# A nanobody against the 14 kDa phosphohistidine phosphatase

The most distinctive residue of this site was a phenylalanine, set between two glycines in a loop of the 14 kDa phosphohistidine phosphatase from Prymnesiophyceae. A helix, a second loop and a short stretch of strand completed the surface facing the binder, a 126-residue nanobody. Nothing was tested at the bench: every structure and every effect on binding was computed.

Target sequence, possibly one domain of the protein: MSVSPSLFESARAVDIDVGVFKYVLINMSDNRTLRARKLVRGYNGCEFHADVLSLATTRLVDPNITLNCVGGGRINHDAEHKKIHIYGYSQGFGRADHASATELCREAFGADYTLTWSDEGY

Starting nanobody: QVQLVESGGGSVQAGGSLRLSCAASGNIFRILIMGWFRQAPGKEREGVAALIPGDGSTYYADSVKGRFTVSLDNAKNTVYLQMNSLKPEDTALYYCAATAMTRDPSTGRLVVNGYWGQGTQVTVSA

Co-folded model of the target and the binder:
Amino acid sequence: MSVSPSLFESARAVDIDVGVFKYVLINMSDNRTLRARKLVRGYNGCEFHADVLSLATTRLVDPNITLNCVGGGRINHDAEHKKIHIYGYSQGFGRADHASATELCREAFGADYTLTWSDEGY
Amino acid sequence: QVQLVESGGGSVQAGGSLRLSCAASGNIFRILIMGWFRQAPGKEREGVAALIPGDGSTYYADSVKGRFTVSLDNAKNTVYLQMNSLKPEDTALYYCAATAMTRDPSTGRLVVNGYWGQGTQVTVSA
Repeated sequence: MSVSPSLFESARAVDIDVGVFKYVLINMSDNRTLRARKLVRGYNGCEFHADVLSLATTRLVDPNITLNCVGGGRINHDAEHKKIHIYGYSQGFGRADHASATELCREAFGADYTLTWSDEGY
Repeated sequence: QVQLVESGGGSVQAGGSLRLSCAASGNIFRILIMGWFRQAPGKEREGVAALIPGDGSTYYADSVKGRFTVSLDNAKNTVYLQMNSLKPEDTALYYCAATAMTRDPSTGRLVVNGYWGQGTQVTVSA
């Protein structure tokens, strides 16, 4: 039996589609170690921010991990022009810390992307 | 608070069948994943089967594919594990587990947590 990296360690910090979609900022906690990290998740076709969290959870199946949504908004991901704009808020979860989400995306997508954020919009 | 209660464990001879049940109760907003783990003496706990209520997707460990079936009764918030063609190697303590969304009463925000049952013993004799 091989030892695999824990889901806490191996989960992608950013997992988002291309296009314009709702996103959530998630605090992922490891119940064994009490460590935490932030994740950005956003998917086309999610009608509500709770649906984004639901779908993200199905990709992060681990009974020792807690996912808590700490806000939401919307992402415009223009992959053709390598641009990401993060803005808006979630009516149910409140506005995410978009600066934090943007920094995670900068680390995930690299220096050739143009990233911006705003607390305005929906 | 969320509770998971297993039932249906017991002893059977090899080739026999058992059906485990797990009823979920509490202040659940949405069950995201529900399923079964098992642990034999001296071994690590392993995933057996899981079901995603949202789209009905199921997952099985290779060792149980074709023999075990997970299903859900939404009206009863109950997941079942039908275990057919049982082998002595299936002997283990079987735990129900769920990943569920609950609403934090102090903030109104949704929190996702993992929950475990107490386990039910399955013993398969040669």

Numbering runs sequentially along each chain and follows no antibody scheme. In the starting model, the nanobody's CDR1 lay along the helix, where its R30 formed a salt bridge with target D51 and a hydrogen bond to target S54. Its I33 and framework F37 met the loop carrying target V61 and P63, while L110 of CDR3 rested against the phenylalanine, target F93. All mutations were in the binder, and each design was built from and compared with the best so far, the working design.

## CDR3 near the phenylalanine

R109N gave a binder predicted to be looser than the starting design. The CDR3 arginine had only grazed target C69, V70 and F93, and the variant could not be placed on the target with confidence. A short amide may lack the reach of arginine, although such faint contacts explain little.

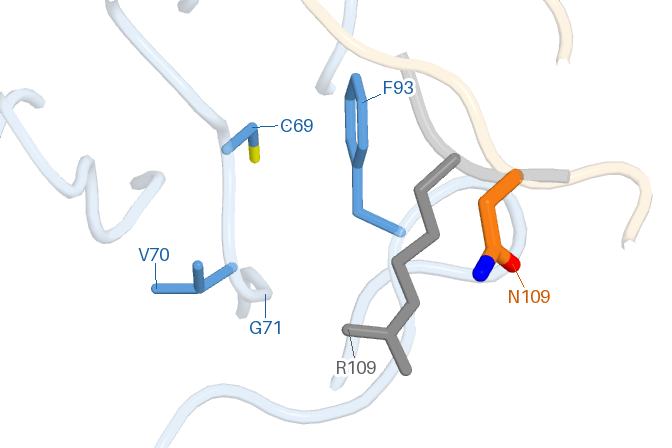
R109N near target C69, V70, G71 and F93, with the old side chain in gray, the new one in orange and target residues in blue. Dashes in these pictures mark polar contacts in a single prediction; the text goes by what most predictions agree on, which may be fewer bonds.

With M101F, the binder was modelled to hold the target less firmly. The methionine had leaned on L53 of the target helix, and no reliable pose emerged for its replacement. Both side chains are hydrophobic, so the difficulty was perhaps one of shape: methionine can bend into a space that a rigid ring cannot. The starting sequence remained the working design.

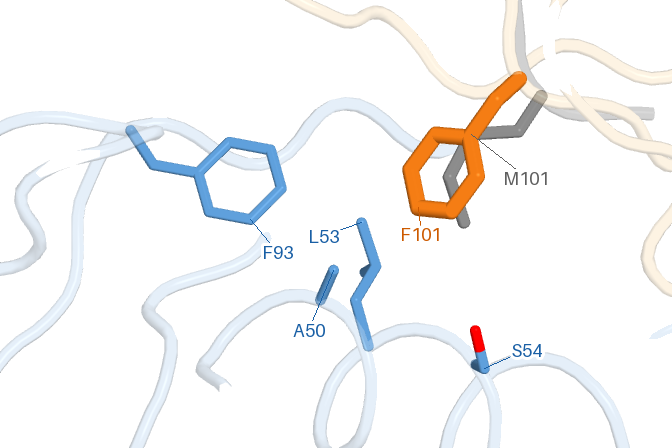
M101F with target A50, L53, S54 and F93.

## CDR1 and CDR2 along the helix

The predicted outcome of R30S, L32D and I52V together was a large loss. Binder R30 had supplied the salt bridge to target D51, binder L32 had covered target S54 and T57, and binder I52 had sat against target T58. The variant had no dependable pose. Removing a positive charge and adding a negative one near an aspartate seems unfavorable, but the three mutations could not be judged separately.

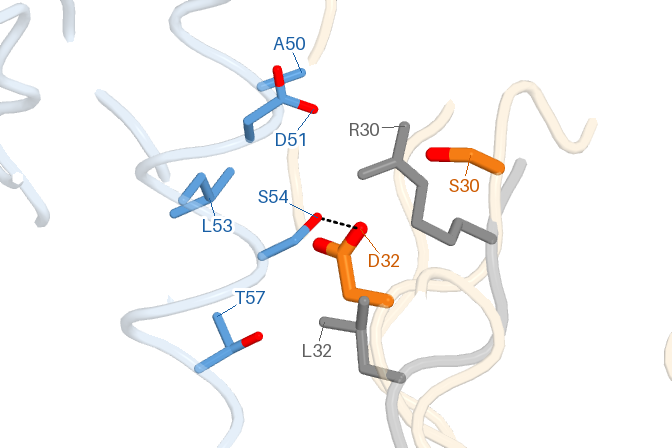
L32D and R30S beside target A50, D51, L53, S54 and T57.

The computed affinity of the G54S variant came out far ahead. The CDR2 glycine had made no persistent contact, whereas the serine brushed the target's S54 and T58. Elsewhere, binder V112 lost its contact with target L53. So light a new touch hardly accounts for the gain; serine allows fewer backbone conformations than glycine and may have steadied the loop. This became the working design.

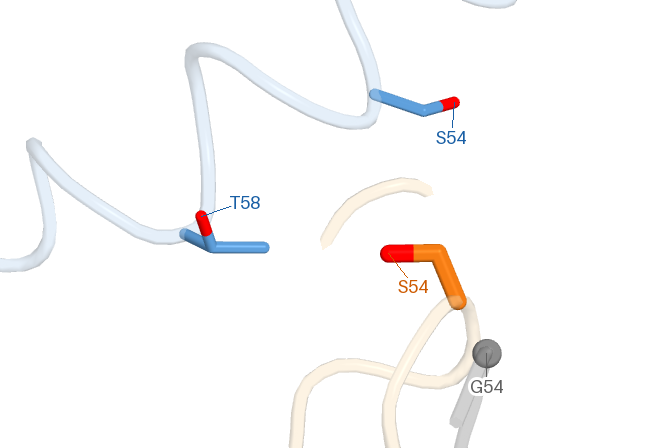
Binder mutation G54S opposite the target's S54 and T58.

Combining L32F, I33T and Y59R strongly disfavored binding in the model. In the working design, binder L32 lay against target L53 and S54, and binder I33 and Y59 both contacted target V61, with Y59 also hydrogen-bonded to the backbone of target T58. No convincing placement was found for the variant. Two of the mutations made the valine's partners more polar, a plausible cost, although the bulkier ring at position 32 could also have contributed.

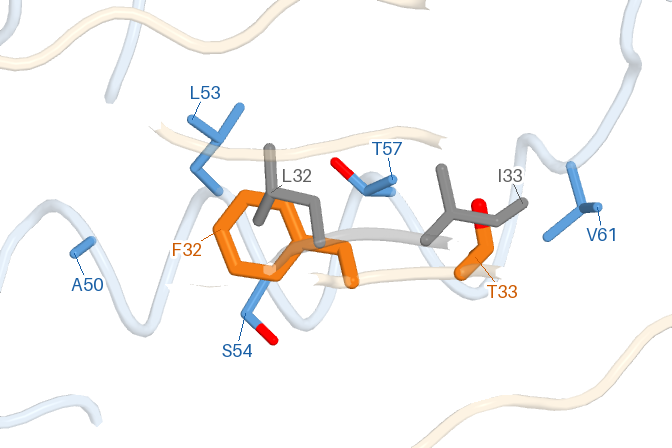
L32F and I33T with target A50, L53, S54, T57 and V61.

The F29L variant was predicted to perform far worse than the working design. This CDR1 phenylalanine had made only glancing contact with target A50, yet with leucine the binding mode became uncertain. The contacts do not explain so large an effect. The ring may have supported CDR1 itself, helping to position the neighboring R30.

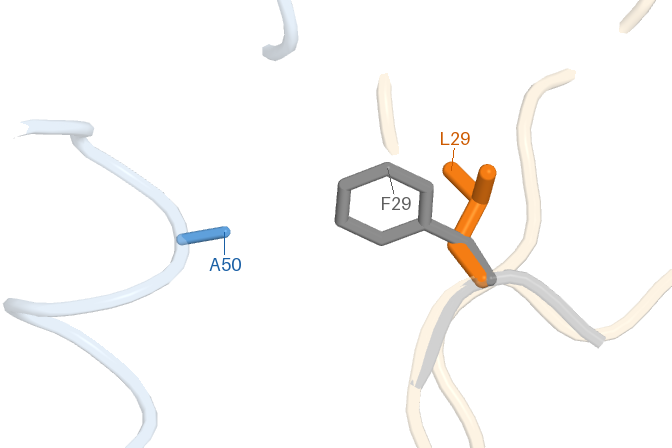
F29L near target A50, with the variant laid onto the earlier design's pose.

## Across the three loops

G114F left the binder likely looser than the working design, by prediction. The CDR3 glycine had no lasting contact with the target, and the phenylalanine just reached target T66 on the strand. The large side chain thus gained very little interface, but why it did harm in this background was unclear.

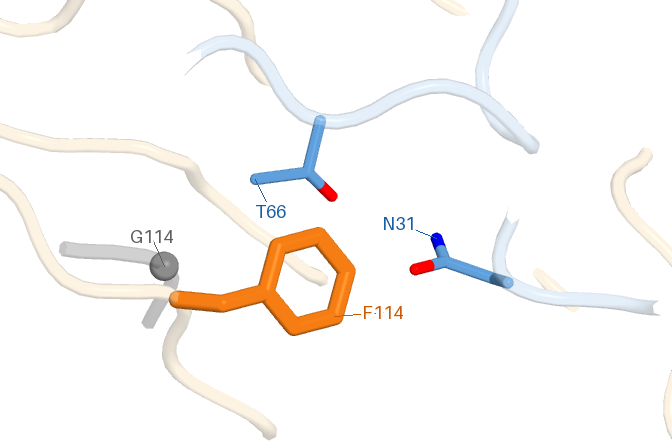
G114F with target N31 and T66.

With F29I, I52T and R109V, the binder was expected to hold the target much less firmly. Binder F29 had skimmed target A50, while in this working design binder I52 contacted target V61 and binder R109 lay against target G94. The variant's pose was unresolved. Losing the ring at position 29 again was a reasonable suspect, given F29L, but the other two mutations also removed side chains that touched the target.

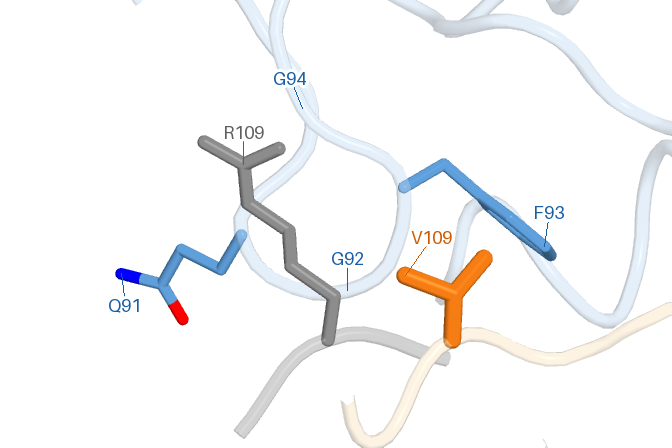
R109V beside target Q91, G92, F93 and G94.

For engagement of the target, I33S, D55G and M101L amounted to a large predicted loss. Binder I33 had contacted target V61, binder D55 had rested on target T58, and binder M101 now spanned target A50, L53 and F93, linking the helix to the phenylalanine loop. The model offered no trustworthy complex for the variant. Trimming two side chains and branching the third could have spoiled the fit in several places. The G54S design stayed in place.

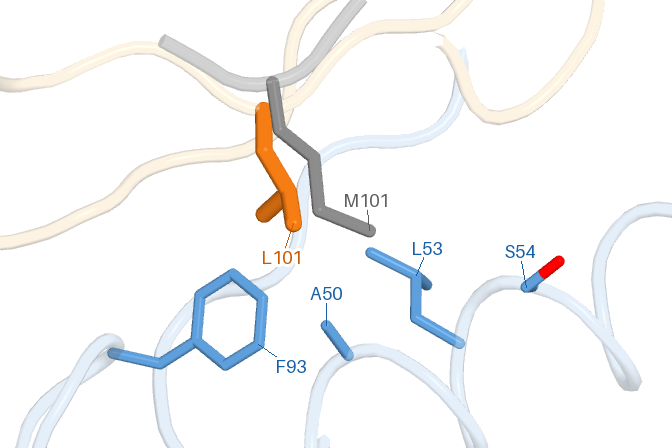
M101L with target A50, L53, S54 and F93.

## CDR2 at the end of the helix

Set against the working design, I52P came out ahead in predicted affinity. The isoleucine had contacted target V61, and the proline met both V61 and T58. Nearby, binder S57 gained hydrogen bonding to the backbone of target T58, including a backbone-to-backbone bond. Proline offers a compact nonpolar ring and restricts the main chain, so it may have held CDR2 in a shape suited to the end of the helix. I52P was carried forward alongside G54S.

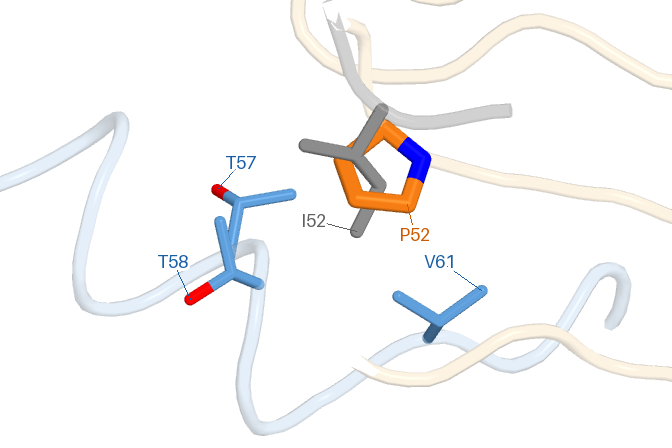
I52P with target T57, T58 and V61.

## The phenylalanine loop and the helix aspartate

L110N, in CDR3, was computed to disfavor binding strongly. The leucine had nestled against target G92 and F93 while its backbone hydrogen-bonded to that of G92. Asparagine still made a hydrogen bond to the G92 backbone, but the packing disappeared and the pose shifted. Binder R30 lost its contacts with target A50, and binder P52 came off target V61. A polar bond apparently could not replace nonpolar contact with the aromatic ring.

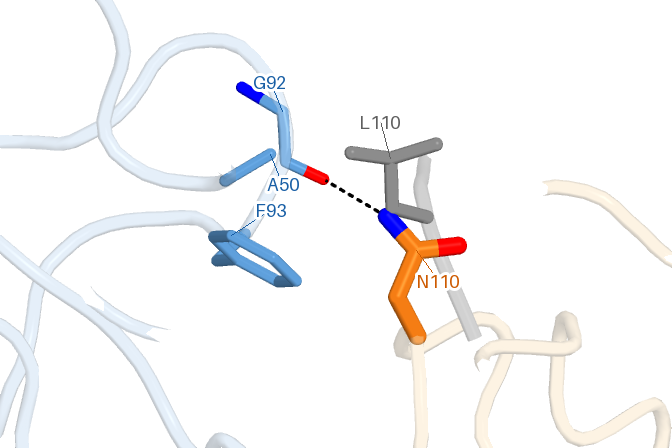
L110N with target A50, G92 and F93.

The R30K variant performed far worse than the working design in the prediction. The arginine had formed a salt bridge with target D51, hydrogen-bonded to target S54 and the backbone of target A50, and lain against that alanine as well. Lysine kept the charge but yielded no reliable pose. This suggested that the helix needed the broad, flat guanidinium group, which can donate hydrogen bonds in several directions at once.

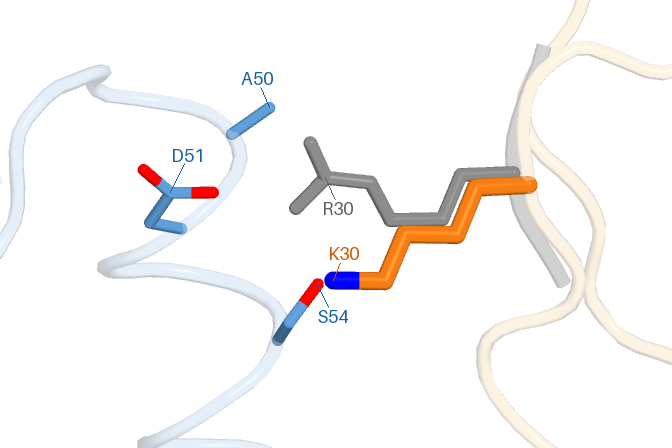
R30K beside target A50, D51 and S54, with the variant laid onto the earlier design's pose.

Together, S106V, R109Y and G114F gave a binder predicted to be tighter than the working design. Position 106 made no regular contact before or after. Binder R109 had only skimmed the target loop from Q91 to G94, whereas the tyrosine settled against F93 and G94, and the new F114 lightly touched target P63 and T66. Binder A50 gained contact with target P63, and binder V112 with target N68, while binder S57 gave up part of its hydrogen bonding to target T58.

An aromatic ring suits a phenylalanine bordered by glycine, which makes the tyrosine an attractive explanation, but no variant isolated it. G114F had been unfavorable alone in an earlier background, so it may have been helped by its new context or simply outweighed. All three mutations entered the working design.

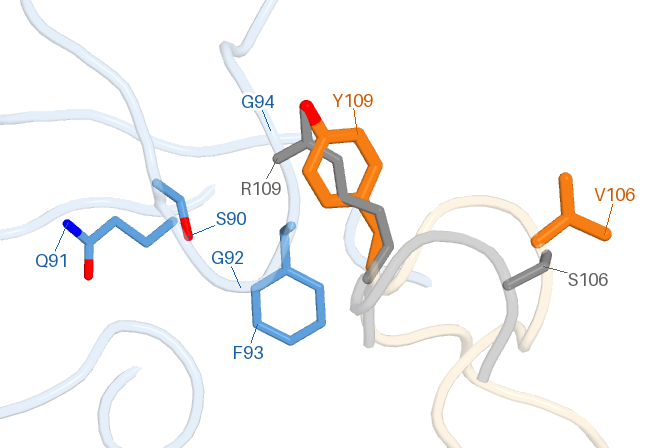
R109Y and S106V near target S90, Q91, G92, F93 and G94.

With L51I, G56K and L110G, the modelled binder held the target far less firmly. The faint contact of binder position 51 with target V61 vanished, and the nanobody adopted a different pose. Position 56, formerly just touching target T58, now formed a salt bridge with target E107, and position 110 left target G92 and F93 for a backbone hydrogen bond with target W117. These bonds belonged to another, poorer arrangement. Loss of the leucine side chain at 110 may have released the original one, though its share could not be separated.

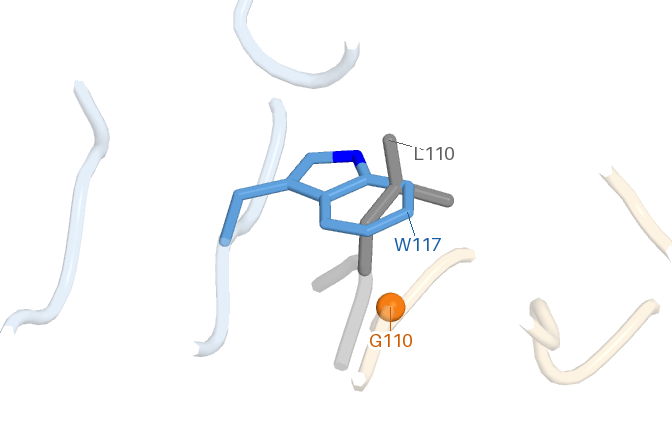
L110G and target W117, with the old binder laid onto the new pose.

The computed outcome of R30Y was a large loss. Tyrosine can donate a hydrogen bond, but it has no positive charge for target D51 and is unlikely to serve target A50 and S54 together as arginine had. The variant could not be positioned with any certainty. Taken with R30K, this suggested that both charge and shape mattered here.

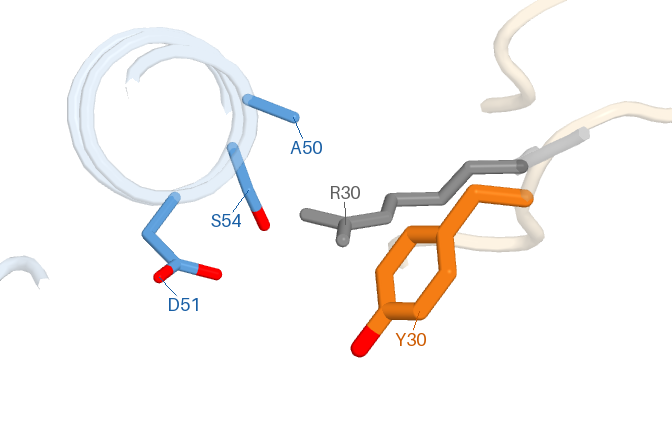
R30Y beside target A50, D51 and S54.

The predicted affinity of the L51I, Y109M and L110M variant came out far behind. Binder M110 kept the leucine's backbone bond to target G92 and its contact with G92 and F93, while binder M109 still met F93 but no longer G94. Position 51 again lost its light touch on target V61. Further off, binder A50, S57 and V112 lost their packing against target P63, V61 and N68, respectively. Keeping nonpolar side chains at the phenylalanine was evidently not enough, but no single mutation could be blamed.

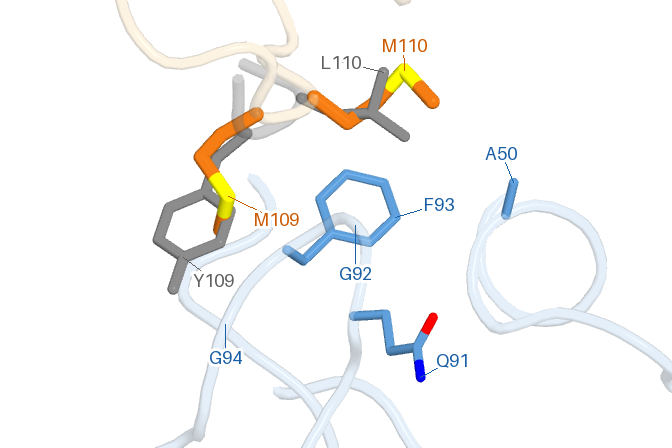
Y109M and L110M with target A50, Q91, G92, F93 and G94.

L110P was also a change to CDR3, and it strongly disfavored binding in the model. The leucine had engaged target G92 and F93 through both backbone and side chain, and the variant had no credible pose. Proline lacks a backbone NH, constrains the loop and has a shorter reach, any of which might have disturbed that fit. The working design was unchanged.

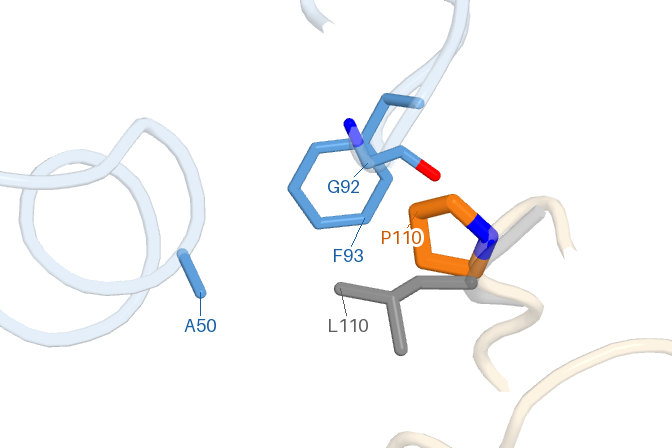
L110P near target A50, G92 and F93, with the variant laid onto the earlier design's pose.

## The assembled interface

The best design overall carried I52P, G54S, S106V, R109Y and G114F. It was predicted to bind far better than the starting nanobody, and its interface was modelled with confidence.

Final nanobody: QVQLVESGGGSVQAGGSLRLSCAASGNIFRILIMGWFRQAPGKEREGVAALPPSDGSTYYADSVKGRFTVSLDNAKNTVYLQMNSLKPEDTALYYCAATAMTRDPVTGYLVVNFYWGQGTQVTVSA

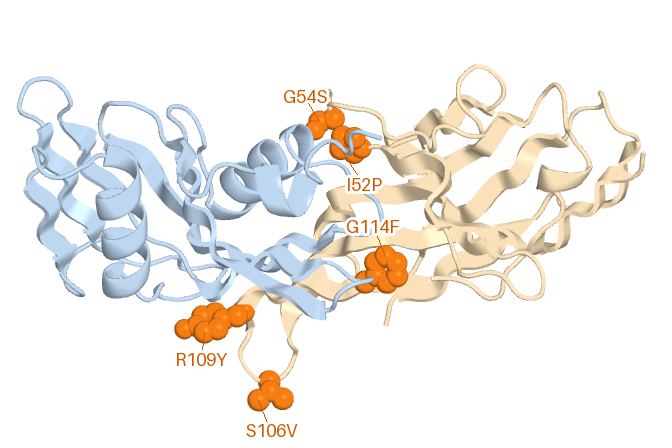
The whole final complex, with the target in pale blue, the binder in pale orange and the side chains that differ from the start as orange spheres.

## What the target asks of a binder

At the helix, the predictions favored arginine at binder position 30, engaging target A50, D51 and S54; neither lysine nor tyrosine could stand in. They also favored keeping binder F29, despite its slight contact, and a flexible methionine at 101 between target L53 and F93.

Around target T58, V61 and P63, the favored CDR2 had proline at 52 and serine at 54, with S57 bonding to the target backbone. Binder L32, I33, F37 and Y59 supplied largely nonpolar contact along the helix and this loop, although none was tested alone.

At target G92, F93 and G94, the predictions favored leucine at binder position 110, with its backbone bond intact, and, less certainly, tyrosine at 109. They argued against asparagine or proline at 110, a rigid ring at 101, and the assumption that a similar charge or hydrophobicity makes a substitution safe.